A glutamate on one of the target's helices sat in the middle of this binding site, its acidic side chain within reach of both of the binder's contacting helices. The target was an HTH tetR-type domain-containing protein from Actinomycetes, and the binder was a 73-residue minibinder.

Target sequence: MGEVADLVGVSRPTLYKEFADKKGLGDALLVQEAERFLAGIDRILEENAGDVGGGITAAVRYTIAEAETSPLLRAVLTANHGVEPEATGTGILPLLPTSASLLQLASEALVTWFLEHFPALDATDVADVVDAMVRLTVSGLVLPAADASSTADRISRVAIRYLHLDAL

Starting binder: MSEHEENELLEYVRLMERVVKVFIRTVKAGNLDRARRIRRYLRQKLERHLAIAREYGQDEIVEEAEYLLSQLN

Structure prediction before any mutation:
Amino acid sequence: MGEVADLVGVSRPTLYKEFADKKGLGDALLVQEAERFLAGIDRILEENAGDVGGGITAAVRYTIAEAETSPLLRAVLTANHGVEPEATGTGILPLLPTSASLLQLASEALVTWFLEHFPALDATDVADVVDAMVRLTVSGLVLPAADASSTADRISRVAIRYLHLDAL
Amino acid sequence: MSEHEENELLEYVRLMERVVKVFIRTVKAGNLDRARRIRRYLRQKLERHLAIAREYGQDEIVEEAEYLLSQLN
Repeated sequence: MGEVADLVGVSRPTLYKEFADKKGLGDALLVQEAERFLAGIDRILEENAGDVGGGITAAVRYTIAEAETSPLLRAVLTANHGVEPEATGTGILPLLPTSASLLQLASEALVTWFLEHFPALDATDVADVVDAMVRLTVSGLVLPAADASSTADRISRVAIRYLHLDAL
Repeated sequence: MSEHEENELLEYVRLMERVVKVFIRTVKAGNLDRARRIRRYLRQKLERHLAIAREYGQDEIVEEAEYLLSQLN
């Protein structure tokens, strides 16, 4: 806070007032981490538009690597947010955005990408394999794997065989 | 509903718009079995998000979701 105020010539009380008008600084940091993560997923999918196995491997590896370097992102991705916010009756719980929403958005981006770029793939099969991939990736985060590349390769092989893409 | 949750709901609907375009192309290509499965997927997702958008008074999102649902008939 003091460093930022010095750089822009704004007093510290003014900066505190502006941040006080938003949901706490913690909520803003969670949103920033979630947006950065999803942008990375989108970039990986764009870079792998013709290569389903490469896209899956890169997305899983990216997710594991980001969770290893960001404890905040790891907490968002691995927390069980199945409890409705109103069940607790407090406004404090919004400091932890639901991991179901972030994973659901990532899942929908993957499903959309599959359906847009791979006309031979069935929508039901795609939805099923994406759900499995997400659950296996989260399992690897909760029970840390010794080798992120091996985990990503395994998930990619399962998905490719399920979608019948390995016979080509 | 938090601002983050509103943005997530809007992003869901925008993703569904892309899938509606896939549905339309699939119908035009004559792959009716695939088109039917995409339509079922879309209807389920859009109806869920429409219900959430209505509950929280998100009128712009409601209008977009209703428009996308109309494209599935």

All structures and binding outcomes here were computational estimates, and none was measured.

That glutamate was the target's E108. The binder's first helix ran past it, along target residues L105, A109, T112 and E116, while the second reached across to the target loop spanning P119 to D122. Each round made one or two substitutions in the reference, meaning the best binder so far, beginning with the starting sequence.

## Round 1: E11 and I38

The binder received E11→F in its first helix and I38→V in its second, and was expected to be a far weaker binder than the reference. E11 had rested against the target's L105, while I38 only grazed target A123. Phenylalanine might seem a natural partner for leucine, but the variant could not be placed reliably, and the old contacts did not reveal which substitution was responsible.

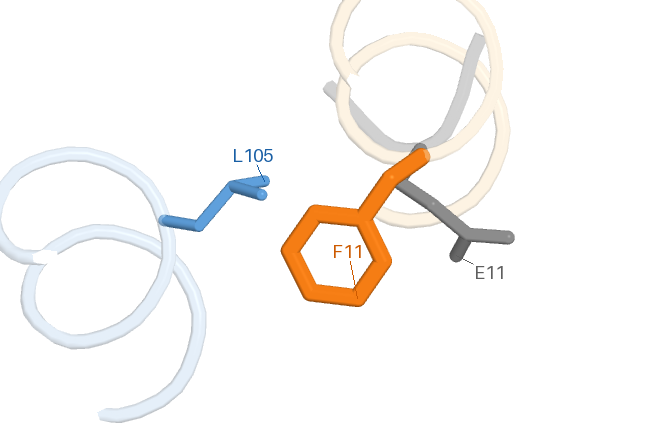
E11→F beside target L105, overlaid on the reference pose, with the old side chain gray, the new one orange and the target residue blue. In every panel, a dashed line is a polar contact in that particular model; the text goes by what most predictions agree on, which may be fewer bonds.

## Round 2: L15

With L15→H, midway along the first helix, the expectation was a much weaker binder. The leucine had nestled against the target's E108 and A109, and no dependable pose emerged without it. A flat, polar imidazole was probably a poor replacement for a greasy side chain lying so close to the target helix.

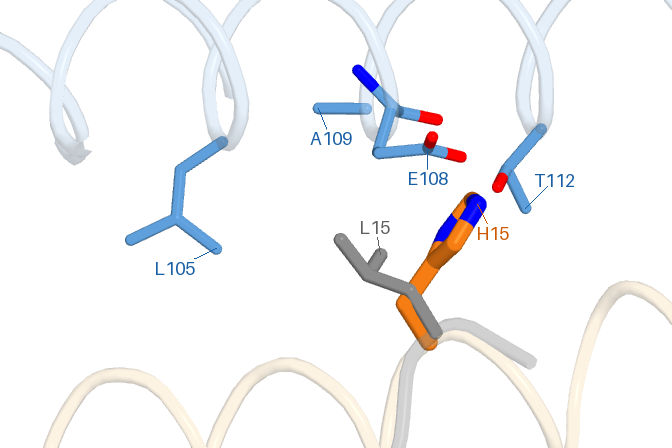
L15→H on the reference pose, with target L105, E108, A109 and T112.

## Round 3: V22

Farther along that helix, V22→K was expected to make a far weaker binder. Valine had touched the target's L115 and E116. Lysine could in principle pair with the glutamate, but the model found no convincing arrangement, suggesting that compact nonpolar contact mattered more here than an opposite charge.

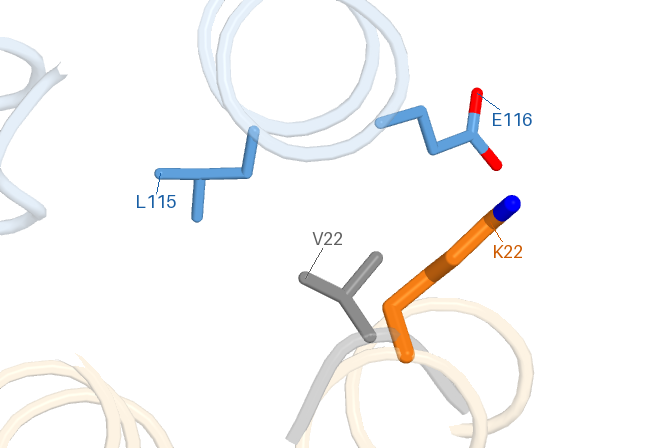
V22→K on the reference pose, next to target L115 and E116.

## Round 4: E8 and Y41

Combining E8→S with Y41→A gave what was expected to be a much weaker binder. E8 had hydrogen-bonded to target S101 and leaned on L105. Y41, on the second helix, had covered target V111 and A127 and hydrogen-bonded to E108. Both substitutions removed contact surface, and the binder's position became uncertain, but their effects could not be separated.

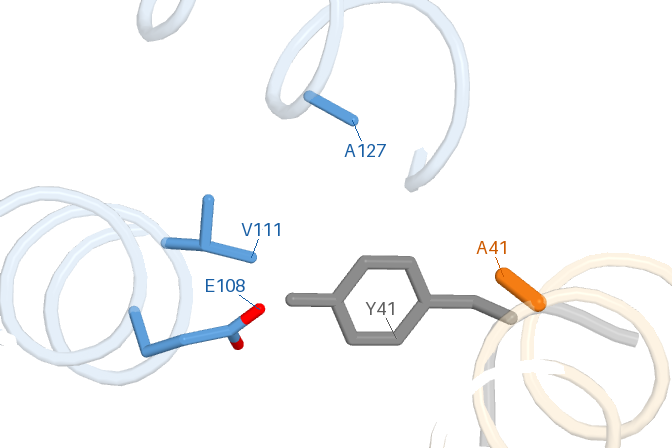
Y41→A superimposed on the reference pose, with target E108, V111 and A127.

## Round 5: V19 and V22

The variant carrying V19→L and V22→Y was expected to be a far weaker binder. The valines had sat one turn apart, V19 against target T112 and V22 against target L115 and E116. Enlarging both may have held the helices apart, although without a trustworthy pose, crowding at either position remained a guess.

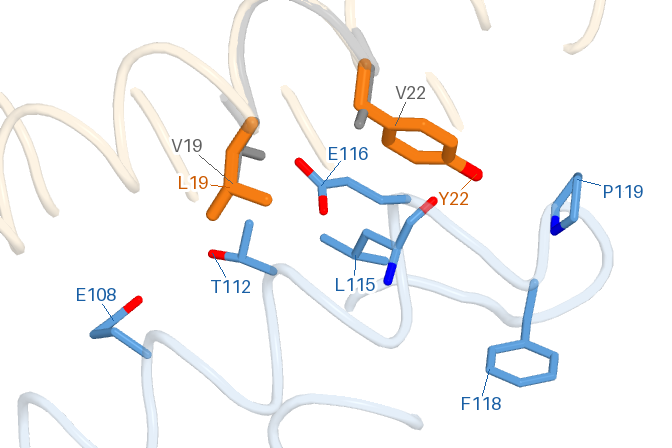
V19→L and V22→Y on the reference pose, among target residues including T112, L115 and E116.

## Round 6: H4

Near the start of the first helix, H4→E yielded an expected weaker binder. Glutamate touched the target's V31 just as histidine had, but the binder shifted on the target. The preserved contact did not explain the decline, though a carboxylate may have suited that nonpolar neighbor less well than a ring.

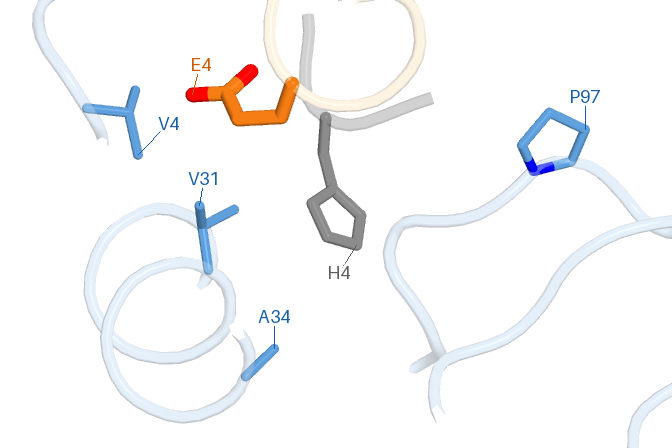
H4→E with target V4, V31, A34 and P97.

## Round 7: Y41

On its own, Y41→L was expected to produce a much weaker binder. Leucine kept the hydrophobic character suited to target V111 and A127, but lacked both tyrosine's ring and the hydroxyl that reached target E108. No reliable pose was found, so greasiness alone was apparently not enough.

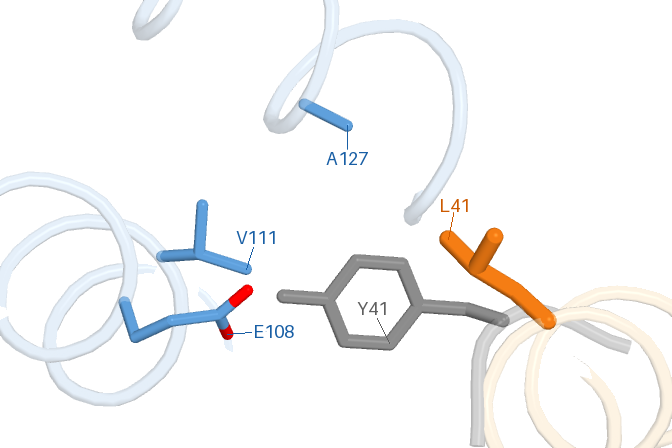
Y41→L laid over the reference pose, near target E108, V111 and A127.

## Round 8: Y12

With Y12→G in the first helix, the design was expected to be a far stronger binder, and it became the reference. Tyrosine had lain across the target's Q104, L105 and E108 and hydrogen-bonded to the L105 backbone. Glycine only brushed L105 and E108, and the binder settled into a different position.

Binder M16 now met target E108, and binder H49 hydrogen-bonded to it, while Y41 lost its hydrogen bond and K45 its salt bridge to the same glutamate. Glycine usually destabilizes a helix, so a plausible reading was that the bulky tyrosine, despite its own contacts, had obstructed a better overall fit.

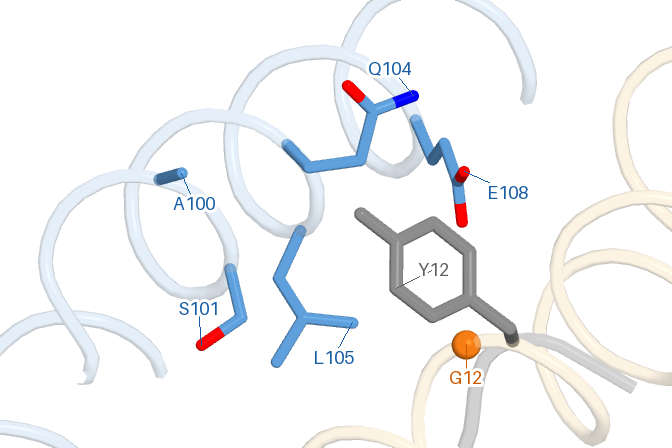
Y12→G with target A100, S101, Q104, L105 and E108.

## Round 9: R34 and Y41

Two second-helix substitutions, R34→D and Y41→F, were together expected to give a far weaker binder. R34 had hydrogen-bonded to the target backbone at L115, P119 and L121, and aspartate could not donate such bonds. Phenylalanine retained the ring that had covered target V111 and A127. That made R34→D the likelier cause, but neither change was tested alone, and the pose was unresolved.

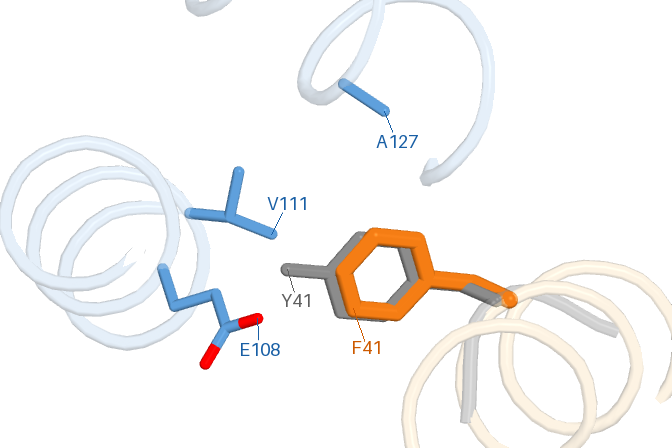
Y41→F on the reference pose, with target E108, V111 and A127.

## Round 10: L15

L15→N led to an expected much weaker binder. Asparagine, close to leucine in size but polar, replaced the side chain lying against target E108 and A109, and the model could no longer dock the binder with confidence. Alongside the histidine result, this pointed to a need for nonpolar surface here.

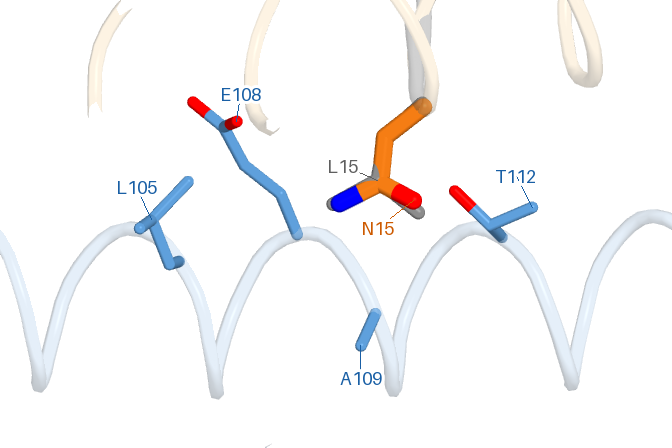
L15→N near target L105, E108, A109 and T112.

## Round 11: R34 and R37

After R34→N and R37→K, the design was expected to be a stronger binder, and both substitutions joined G12 in the reference. N34 hydrogen-bonded to the target backbone at P119, L121 and A123, exchanging arginine's bond to L115 for the one to A123, and rested against D122. K37 preserved the salt bridge to target D122. Elsewhere, binder E5 reached target P97, and binder L15 reached target T112.

A short amide may have gripped the loop with less loss of flexibility than arginine, though the gain belonged to the pair.

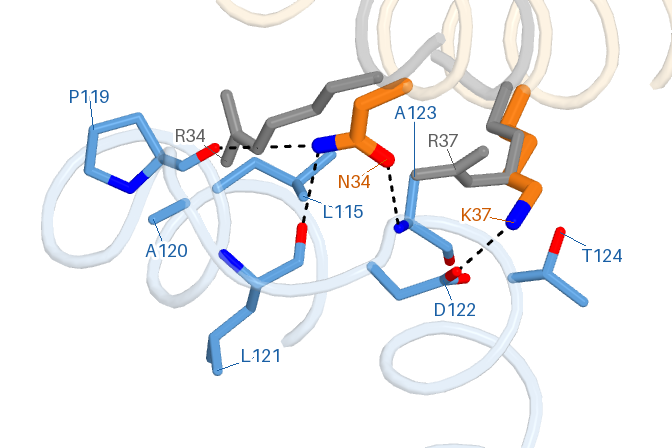
R34→N and R37→K with target L115 and the stretch from P119 to T124.

## Round 12: N34

The single substitution N34→S was expected to leave a far weaker binder. Asparagine's hydrogen bonds to the target backbone and its contact with D122 disappeared, and serine merely skimmed target A120. Serine can donate a hydrogen bond, but it was probably too short to reach these partners.

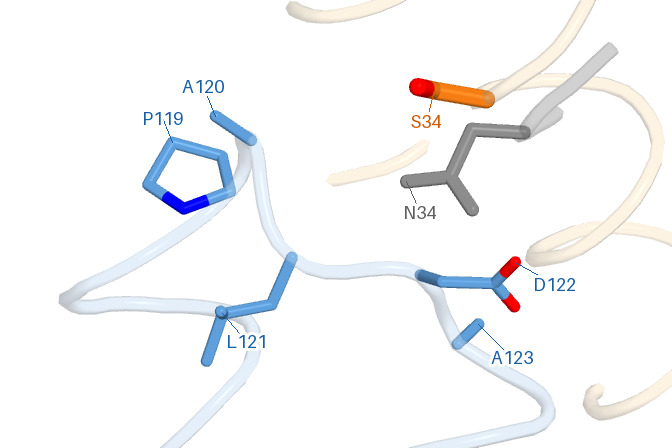
N34→S beside target residues P119 through A123.

## Round 13: S2 and R18

Pairing S2→L with R18→L made for an expected much weaker binder. S2, in the binder's opening loop, had no consistent partner, whereas R18 had lain against target T112 and formed a salt bridge with E116. Losing that charge pair seemed the more likely explanation, but the variant had no credible pose, and an effect of S2→L could not be excluded.

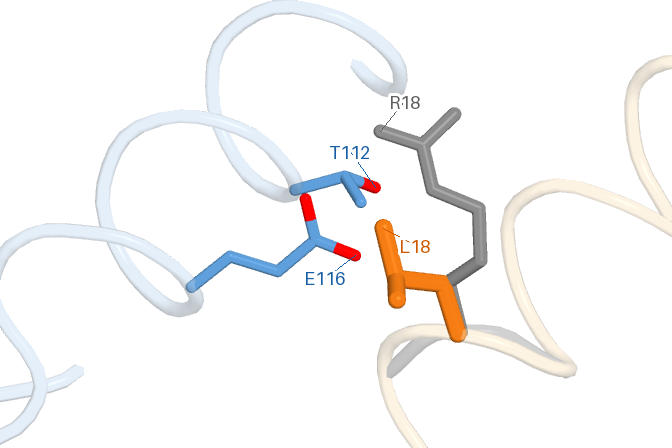
R18→L overlaid on the reference pose, with target T112 and E116.

## Round 14: E8 and E11

The variant with E8→L and E11→Y was expected to be a stronger binder and took over as the reference. E8 had touched only target L105, whereas leucine also reached V31, A34 and E35. E11 had sat near another negative charge, target D42. Tyrosine hydrogen-bonded to that aspartate and lay against target L38 and L105.

Nearby, binder H4 gained contact with target Q32, binder N7 hydrogen-bonded to target E35, and binder E5 moved from target P97 to V31. Broader nonpolar contact and relief of charge repulsion could both have contributed.

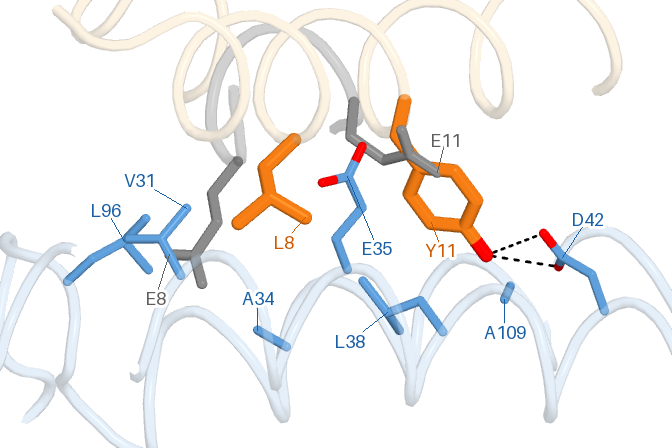
E8→L and E11→Y among target residues including V31, A34, E35, L38 and D42.

## Round 15: R18 and K45

R18→D and K45→R together were expected to give a far weaker binder. Aspartate put a negative charge where arginine had paired with target E116, while K45→R kept a positive charge where lysine had touched target E108. The charge reversal was the more obvious suspect, though no well-defined complex was available to check.

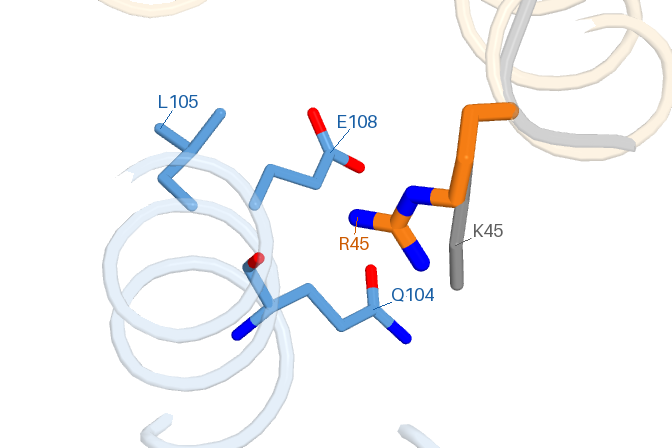
K45→R on the reference pose, near target Q104, L105 and E108.

## Round 16: L8 and R18

For L8→N with R18→E, the expectation was a much weaker binder. N8 made only glancing contact with target E35, L38 and L105, and the contacts recently gained by binder H4, E5 and N7 vanished. E18 faced target E116 with a like charge in place of a salt bridge. Either disruption could have driven the decline.

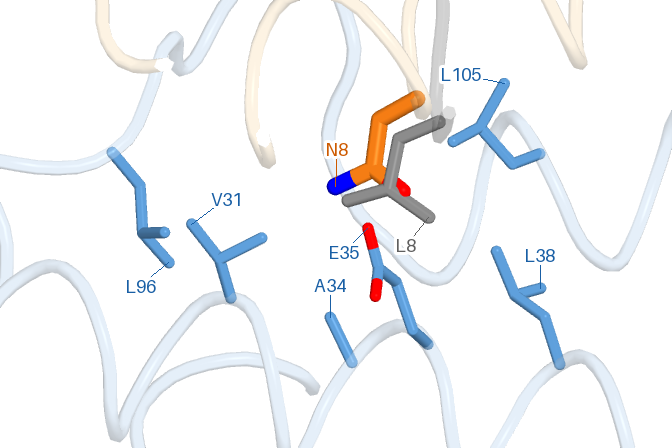
L8→N with target V31, A34, E35, L38, L96 and L105.

## Round 17: E5

With E5→K, the design was expected to be about as strong a binder as the reference, which stayed unchanged. Both side chains touched the target's V31, suggesting that this contact depended little on charge.

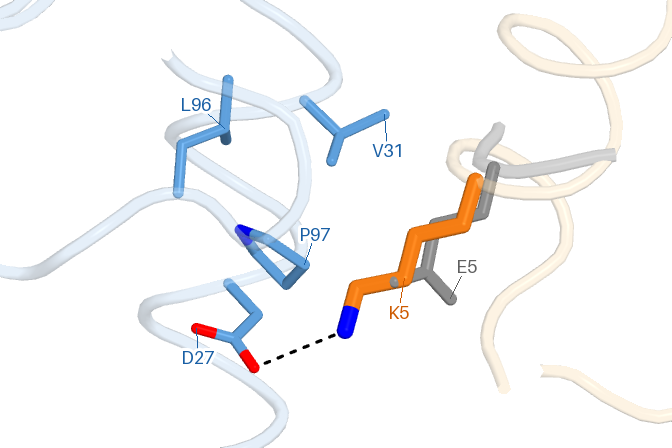
E5→K near target D27, V31, L96 and P97.

## What the predictions favored

The best design carried E8→L, E11→Y, Y12→G, R34→N and R37→K, and was expected to be a far stronger binder than the starting sequence.

Final binder: MSEHEENLLLYGVRLMERVVKVFIRTVKAGNLDNARKIRRYLRQKLERHLAIAREYGQDEIVEEAEYLLSQLN

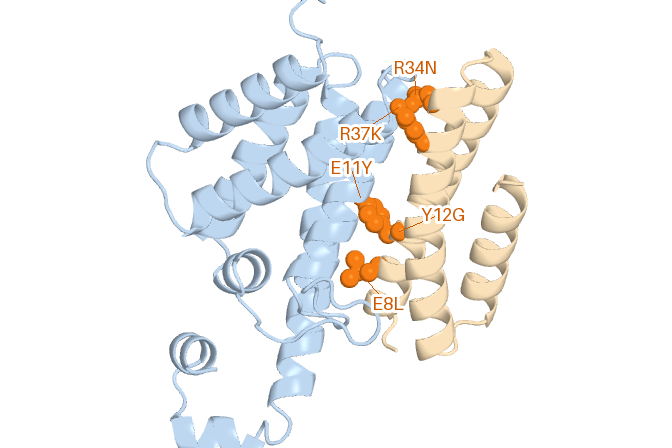
The final complex, with the target pale blue, the binder pale orange and side chains that differ from the start shown as orange spheres.

Along the binder's first helix, the predictions favored leucine at position 8 and tyrosine at 11, together covering the target patch around V31, L38 and L105 and supplying a hydrogen bond to D42. They preferred glycine to tyrosine at 12, nonpolar leucine at 15, compact valines at 19 and 22, and a positive arginine at 18 opposite target E116. Histidine was preferred to glutamate at 4, while position 5 accepted either charge.

On the second helix, they favored a hydrogen-bond donor at 34 able to reach the target loop's backbone, best seen with asparagine accompanied by lysine at 37 against target D122. Binder Y41 covered target V111 and A127, while binder M16, K45 and H49 gathered around the central E108.

The features to avoid, according to the predictions, were polar residues at binder position 15, lysine at 22, serine at 34 and leucine at 41. Paired substitutions also argued, less directly, against extra bulk at 19 and 22, small polar residues at 8, aspartate at 34, and removing or reversing the charge at 18.